# Side-chain swaps in a minibinder against ribosomal protein P2

The binder covers a mostly helical surface of ribosomal protein P2 from Campylobacterota, where hydrophobic side chains are bordered by charged and polar residues and a short loop.

Target sequence: MDLNQLLQLGASMIKNNSDEATSGLDTDAISGALSKVFGGEGGDLDLGALVQQFAKGGLGDLVQSWLGEGQNAPVDPEQLESALGSEKVEAFAQELGISVESARKALADAVPEVVDKATPAGSDMLSNLLDQVGGIEGALGMLGKMFGRG

Starting binder, a 74-residue design with three helices: SEEEKEEEKHFIVKLVLNMIILLTEAKEKGTEEAKEKAREKFREIVRRNVEKNPRFKKLGEKLLRDFEEIIEAL

A model of the two together, with the target as the first chain:
């Protein structure tokens, strides 16, 4: 599953989440807004930064459940906003012309599924990300920078 | 083979993402108890993933050592 397919999956979940504010939106519009939440404007998905932000927000156990060690634990929309940052949630709301409340709910539905589907075996996106950081040595170097010294 | 290389990449990425989560939690708490808990969790994650794919035993052992180096320097 490539990045566009993952974004379309997340957009479909948002469109079908029972919130009337999002059910009338075009799936391509939702997908485009989602790409900006995951850092996608340059074609790059920064899963490392994303999971780090969630762990800082106290959501480490939730993110670990999304990485395929069990059922996806639900996230409270306000907890999701705390981890992503209000600026990203507000930008998502503004791009789609919906309230911040509806944006929180939409992202709380979509983010767990996108993270879950980005990590399963067979995902080309994870393989491409590893290649982009320079393989295992690049990934470990990135960890050293994130946490001080490697 | 190309299939084996894909599986190896997924194993590495999955464990690295778990390392980021555990190191972040240990750093935020800032105690030796939190660091020891993170070590225990990562050992279990590596053990379970190596049990699923025993061909990655040496790679799992490498990642455990890399994790220890990083968390010790926290």

All structures and outcomes here are computed predictions, untested by experiment. Each step applies swaps to the template, meaning the best design so far, and is judged against it.

## Step 1: T24V+E28D

Per the model, T24V+E28D probably impairs recognition of the target. In the template's first helix, Thr24 nestles among target Gln52, Ala55, Lys56 and Phe147, while Glu28 leans on that same lysine. Losing a hydroxyl or shortening the acid could hurt, but the variant cannot be placed reliably, so its contacts are unknown.

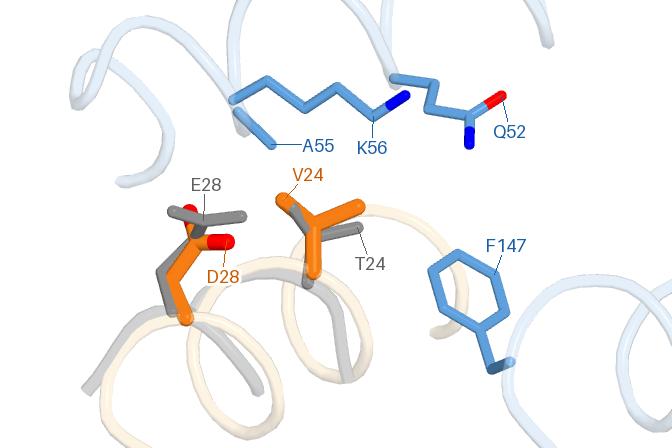
T24V+E28D beside target Gln52, Ala55, Lys56 and Phe147, with old side chains gray, new ones orange and target residues blue. Each close-up shows one of several predicted models, with close polar atoms joined by dashes; some don't hold up in repeat predictions, and the text doesn't count them.

## Step 2: V13A+L22F

V13A+L22F makes predicted binding stronger and becomes the template. In helix 1, Ala13 keeps valine's contact with target Leu126 but gives up Leu130. Binder Phe22 rests against target Gln64, which leucine only grazes. Either relief of crowding or the broader aromatic surface may be responsible.

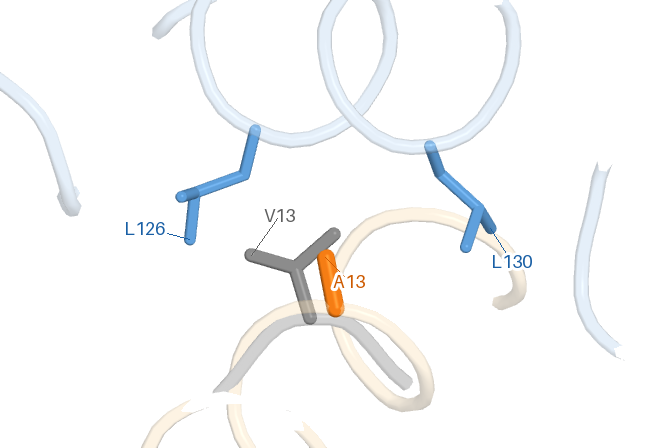
V13A beside target Leu126 and Leu130.

## Step 3: L23A+D66S

Carrying L23A+D66S, the modelled complex appears about as stable as the template, which is retained. Ala23 in helix 1 still meets target Phe147, and Ser66 in helix 3 still meets target Leu140. Both positions seem to tolerate smaller side chains, although a new salt bridge from binder Lys62 to target Glu137 may compensate.

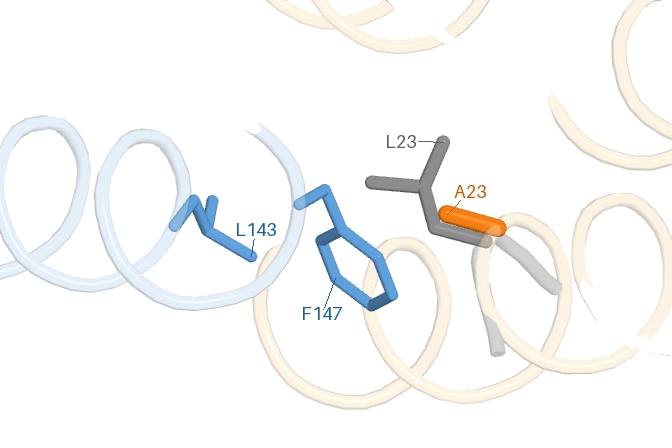
L23A beside target Leu143 and Phe147.

## Step 4: E25R+K27Q

Consider E25R+K27Q, which tends to worsen predicted binding. Replacing binder Glu25 removes a negative charge near target Asp61, but arginine finds no lasting partner. Binder Gln27, like the lysine, only brushes target Met146 and Phe147. These contacts do not explain the decline.

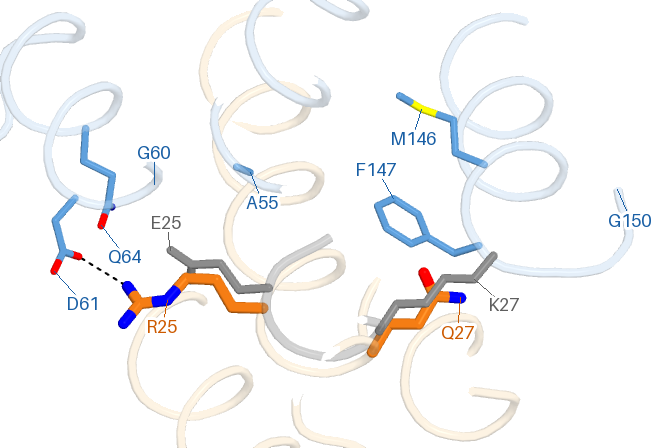
E25R+K27Q beside target Asp61, Gln64, Met146 and Phe147.

## Step 5: L23W+D66Y

With L23W+D66Y on the binder, computed binding is down versus the template. Binder Trp23 stays on target Phe147, and Tyr66 adds hydrogen bonds to the target backbone at Leu140 and Gly144. However, binder Glu6 and His10 lose hydrogen bonds to target Ser127 and Thr119, respectively, suggesting that the bulky rings shift helix 1.

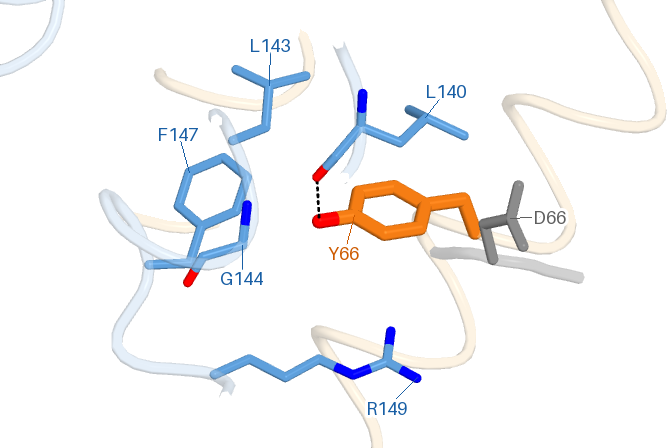
D66Y beside target Leu140, Leu143 and Gly144.

## Step 6: L59F+L74Y

Per the model, L59F+L74Y probably weakens recognition. Phe59 in helix 3 engages target Ile136 more fully than leucine does, but the binder's terminal Tyr74 largely lets go of target Phe147. Binder Ile70 also moves from target Leu143 to Phe147. The rearranged hydrophobic packing may fit less well overall.

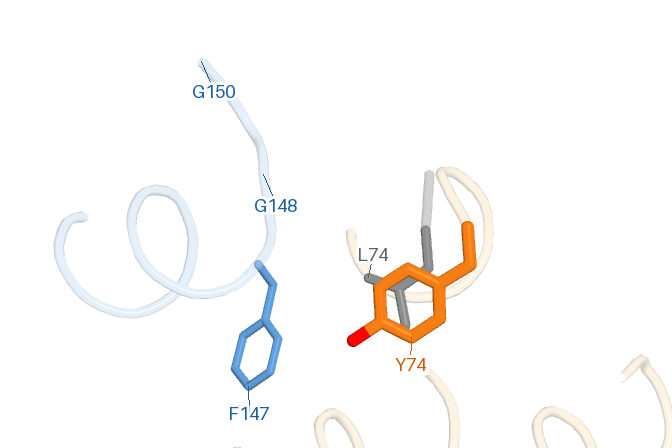
L74Y beside target Phe147, Gly148 and Gly150.

## Step 7: I20Y+A73D

I20Y+A73D makes predicted binding much weaker. Binder Ile20 sits centrally, against target residues including Val51 and Leu143. Tyrosine keeps those contacts and hydrogen-bonds to the target's Gly48 backbone, but binder Leu17 loses target Leu47 and Ile21 loses target Gln64, as if the ring wedges the surfaces apart. Binder position 73 remains peripheral.

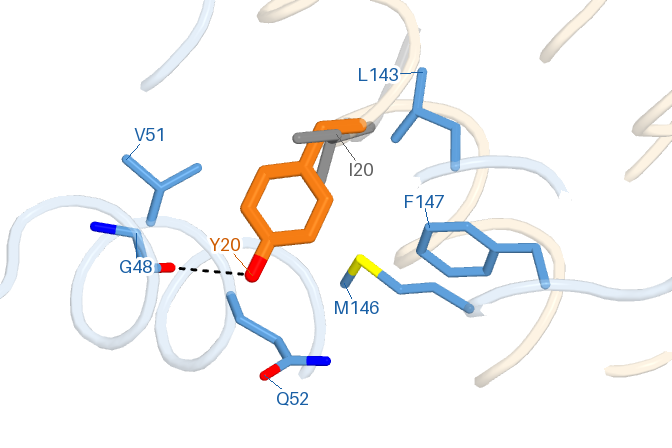
I20Y beside target Gly48, Val51, Gln52 and Leu143.

## Step 8: I12A+L63E

Carrying I12A+L63E, the modelled complex appears less stable than the template. Binder Ile12 and Leu63 converge on target Ile136 from helices 1 and 3. Ala12 still reaches it but loses target Leu130, while Glu63 has no persistent contact. Less cover and an added charge probably suit this hydrophobic patch poorly.

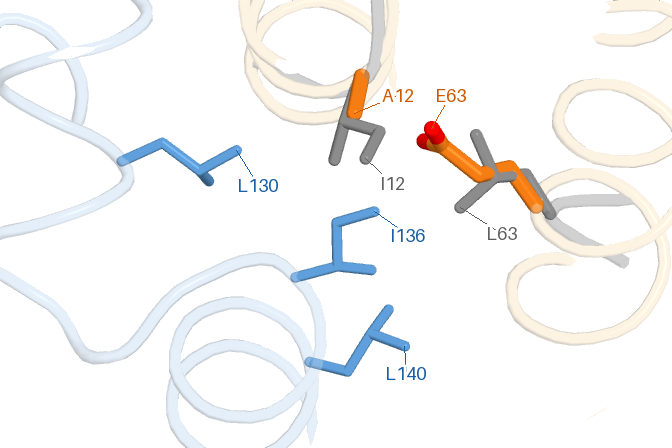
I12A+L63E beside target Leu130, Ile136 and Leu140.

## Step 9: L17F+K27Y

Consider L17F+K27Y, which is predicted to worsen binding sharply. In the template, Leu17 fits against target Leu47 and Leu67, whereas Lys27 lies at the interface's edge. A rigid ring may fit badly at position 17, but no dependable structure emerges to show it.

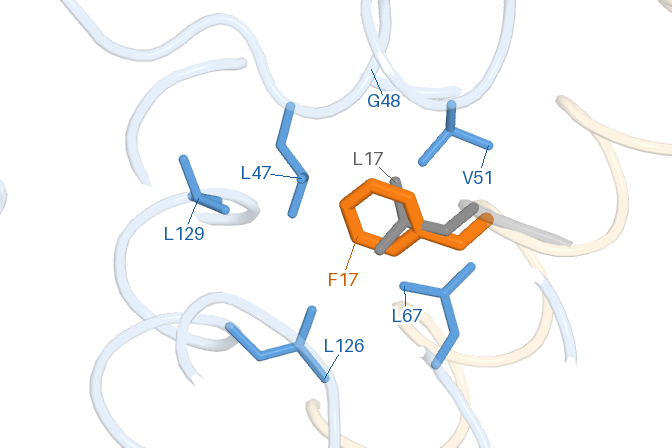
L17F beside target Leu47, Val51, Leu67 and Leu126.

## Step 10: I12K+F22E

With I12K+F22E on the binder, expected binding falls below the template's. Binder Lys12 still lies along target Leu130 and Ile136, and Glu22 replaces ring packing on target Gln64 with a hydrogen bond. Binder Lys9 loses its packing against target Leu130 and Asp131. Charge beside hydrophobic residues and the missing ring are both plausible costs.

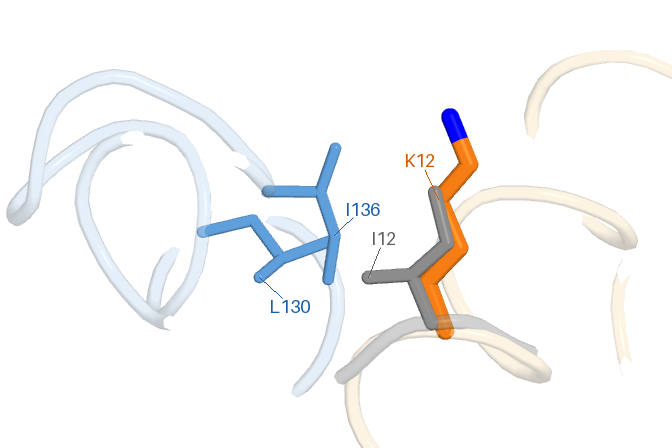
I12K beside target Leu130 and Ile136.

## Step 11: A13D+A73G

Per the model, A13D+A73G probably impairs recognition. Binder Asp13 touches target Leu130 as well as Leu126, likely an unfavorable setting for a carboxylate, and binder Glu6 and His10 lose hydrogen bonds. Gly73 drops alanine's glancing target contacts and may loosen the end of helix 3.

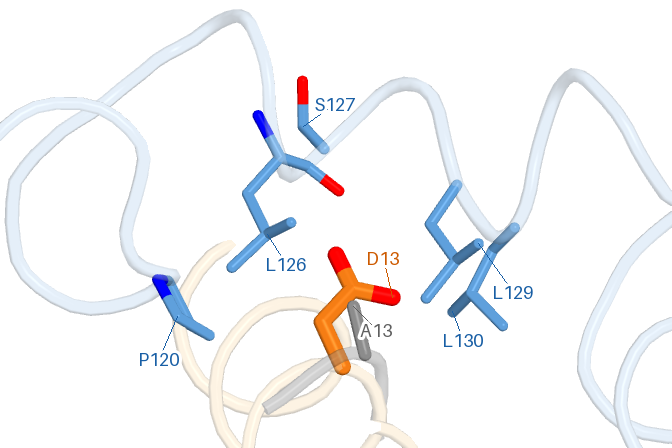
A13D beside target Leu126, Ser127 and Leu130.

## Step 12: A13V+K62R

A13V+K62R makes computed binding weaker. Restoring binder Val13 regains target Leu130, while Arg62 in helix 3 trades packing on target Ile136 for a salt bridge with Glu137. The result fits a preference for alanine at position 13, though the salt bridge may simply not repay the lost packing.

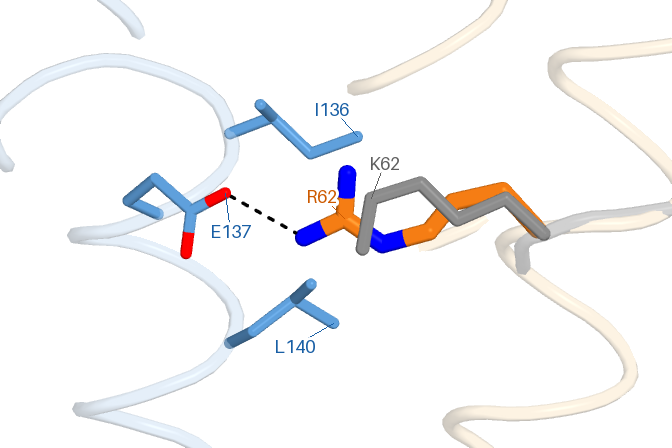
K62R beside target Ile136, Glu137 and Leu140.

## Step 13: K14R+L17H

Carrying K14R+L17H, the predicted complex appears far less stable than the template, and its arrangement is uncertain. The template's Lys14 only skims the target, so the likelier cause is polar histidine replacing binder Leu17 against target Leu47 and Leu67, though the swaps are not tested separately.

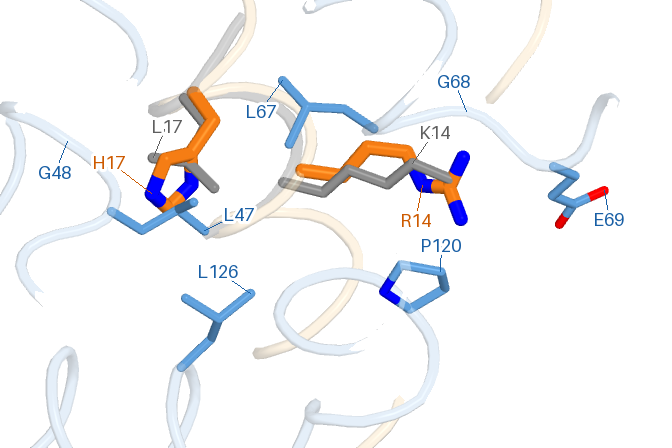
K14R+L17H beside target Leu47, Leu67, Glu69 and Leu126.

## Step 14: E6R+K27Q

Consider E6R+K27Q, which tends to improve predicted binding and becomes the template. Early in helix 1, Glu6 hydrogen-bonds to target Ser127 but sits near the similarly charged Asp124. Arginine instead forms a salt bridge with that aspartate and hydrogen-bonds to the target backbone at Ala121 and Ser123. Binder Gln27 now settles on target Phe147. Since K27Q also appears in the unfavorable step 4, charge reversal is the likelier contributor, but neither swap is isolated.

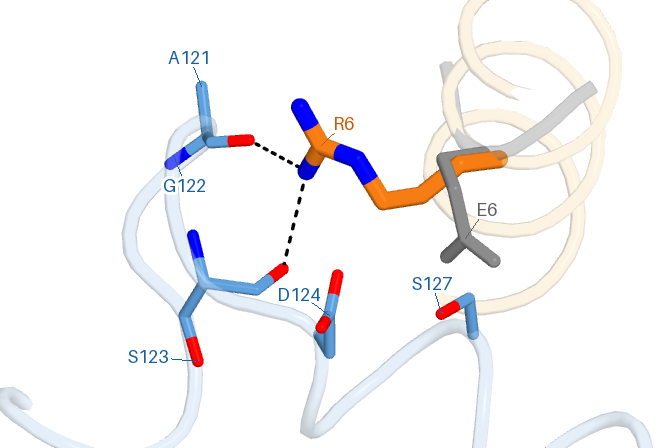
E6R beside target Ala121, Ser123, Asp124 and Ser127.

## Step 15: K9F+I21G

With K9F+I21G on the binder, modelled binding is far down versus the template. Binder Phe9 preserves lysine's packing but cannot form its salt bridge with target Asp131. Binder Gly21 gives up isoleucine's packing against target Val51, Gly60, Val63 and Gln64, probably leaving a gap and a more flexible helix.

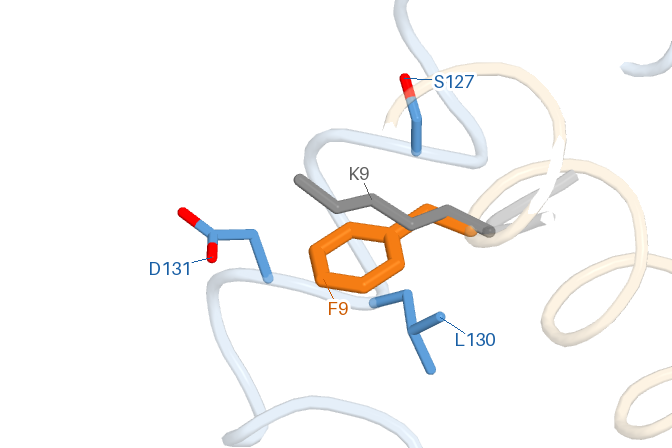
K9F beside target Ser127, Leu130 and Asp131.

## Step 16: H10K+A13I

Per the model, H10K+A13I probably weakens recognition. Binder His10 packs against the target's loop and hydrogen-bonds to the target backbone at Thr119 and Pro120, which lysine scarcely reaches. Binder Ile13 adds contact with target Leu130, but this either fails to compensate or crowds the site.

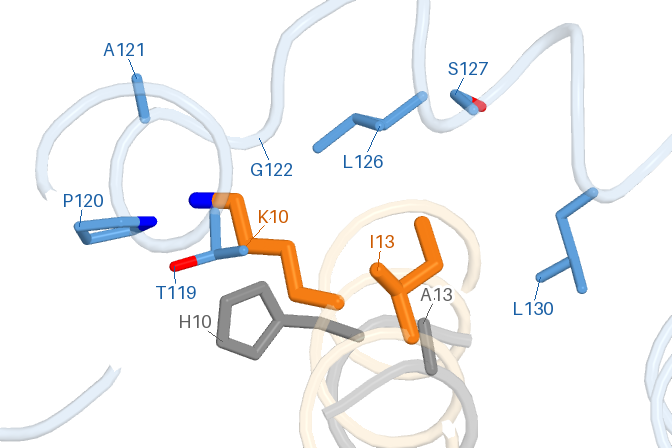
H10K+A13I beside target Thr119, Pro120, Leu126 and Leu130.

## Step 17: R6H+F22I

R6H+F22I makes expected binding weaker. Binder His6 hydrogen-bonds to target Ser123, Asp124 and Ser127 but, being mostly neutral, lacks arginine's salt bridge. Binder Ile22 retains little of phenylalanine's contact with target Gln64. Either loss could account for the drop.

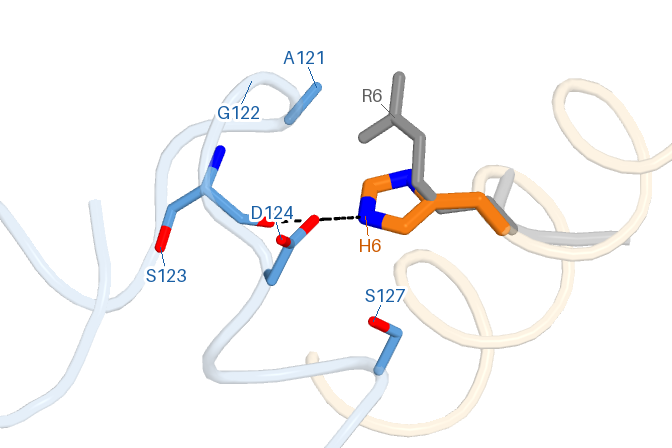
R6H beside target Ser123, Asp124 and Ser127.

## Step 18: K9E+L17F

Carrying K9E+L17F, the computed complex appears much less stable than the template. Binder Glu9 faces target Asp131 with a like charge in place of a salt bridge. Binder Phe17 leaves target Leu67 for Gly48 and Leu126, and the bridge between binder Lys41 and target Asp61 disappears. Repulsion and altered packing may both contribute.

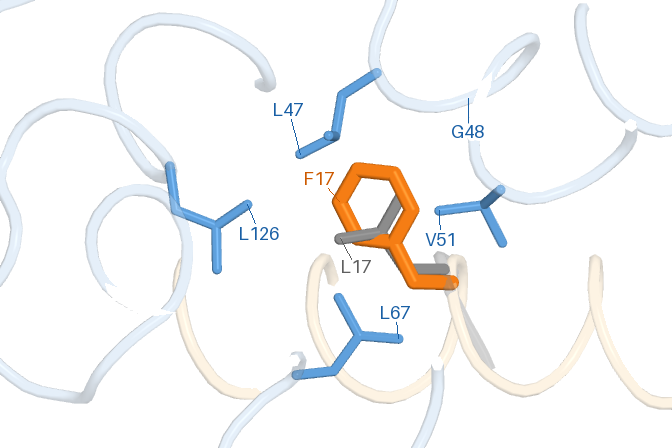
L17F beside target Leu47, Gly48, Val51, Leu67 and Leu126.

## Step 19: E2P+I12Q

Consider E2P+I12Q, which tends to improve modelled binding and is carried forward. Binder position 2 has no stable target contact before or after. Binder Gln12 keeps isoleucine's contacts with target Leu130 and Ile136, offering more reach than alanine without lysine's charge. Binder Met19 gains target Leu140 while other packing is lost, so the contacts do not clearly explain the improvement.

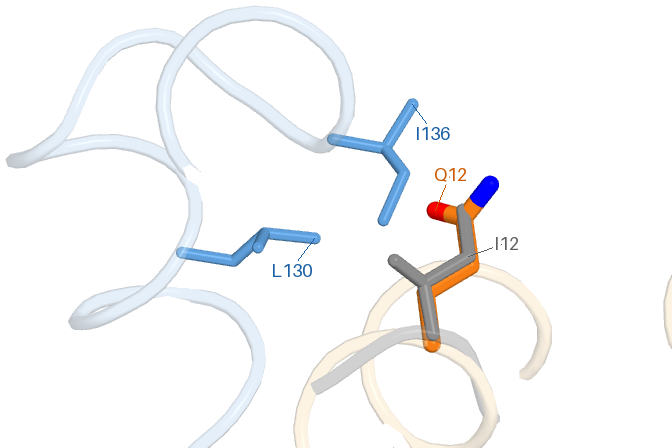
I12Q beside target Leu130 and Ile136.

## The resulting design

The best design overall carries E2P+E6R+I12Q+V13A+L22F+K27Q, accumulated in steps 2, 14 and 19. It is predicted to bind far better than the starting binder, with a confidently modelled interface.

Final sequence: SPEEKREEKHFQAKLVLNMIIFLTEAQEKGTEEAKEKAREKFREIVRRNVEKNPRFKKLGEKLLRDFEEIIEAL

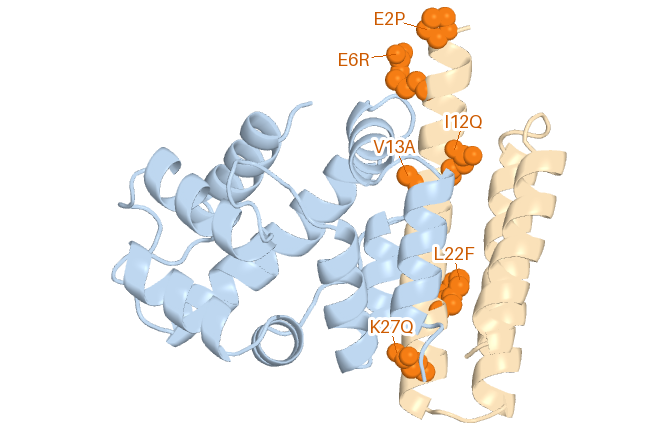
The whole final complex, with the target pale blue, the binder pale orange and side chains that differ from the start as orange spheres.

## What this target wants from a binder

The predictions favor an interface carried by helix 1, with aliphatic Leu17, Ile20 and Ile21 covering target Leu47, Val51, Val63, Leu67 and Leu143. Binder Leu63, Ile70 and Leu74 extend the hydrophobic cover along target Ile136, Leu143 and Phe147.

At the polar edge, they favor positive binder residues, Arg6 and Lys9, opposite target Asp124 and Asp131, with His10 bonding to the target backbone. The better designs also have small Ala13, aromatic Phe22 and an uncharged side chain at position 12 long enough to reach target Leu130.

Because the swaps come in pairs, these individual preferences are inferences. The predictions most strongly disfavor designs with rings at binder positions 17 or 20, glycine at 21, or no positive charge at 9. They also argue against charges at 12, 13 or 63, and against bulk that adds local contacts while displacing others.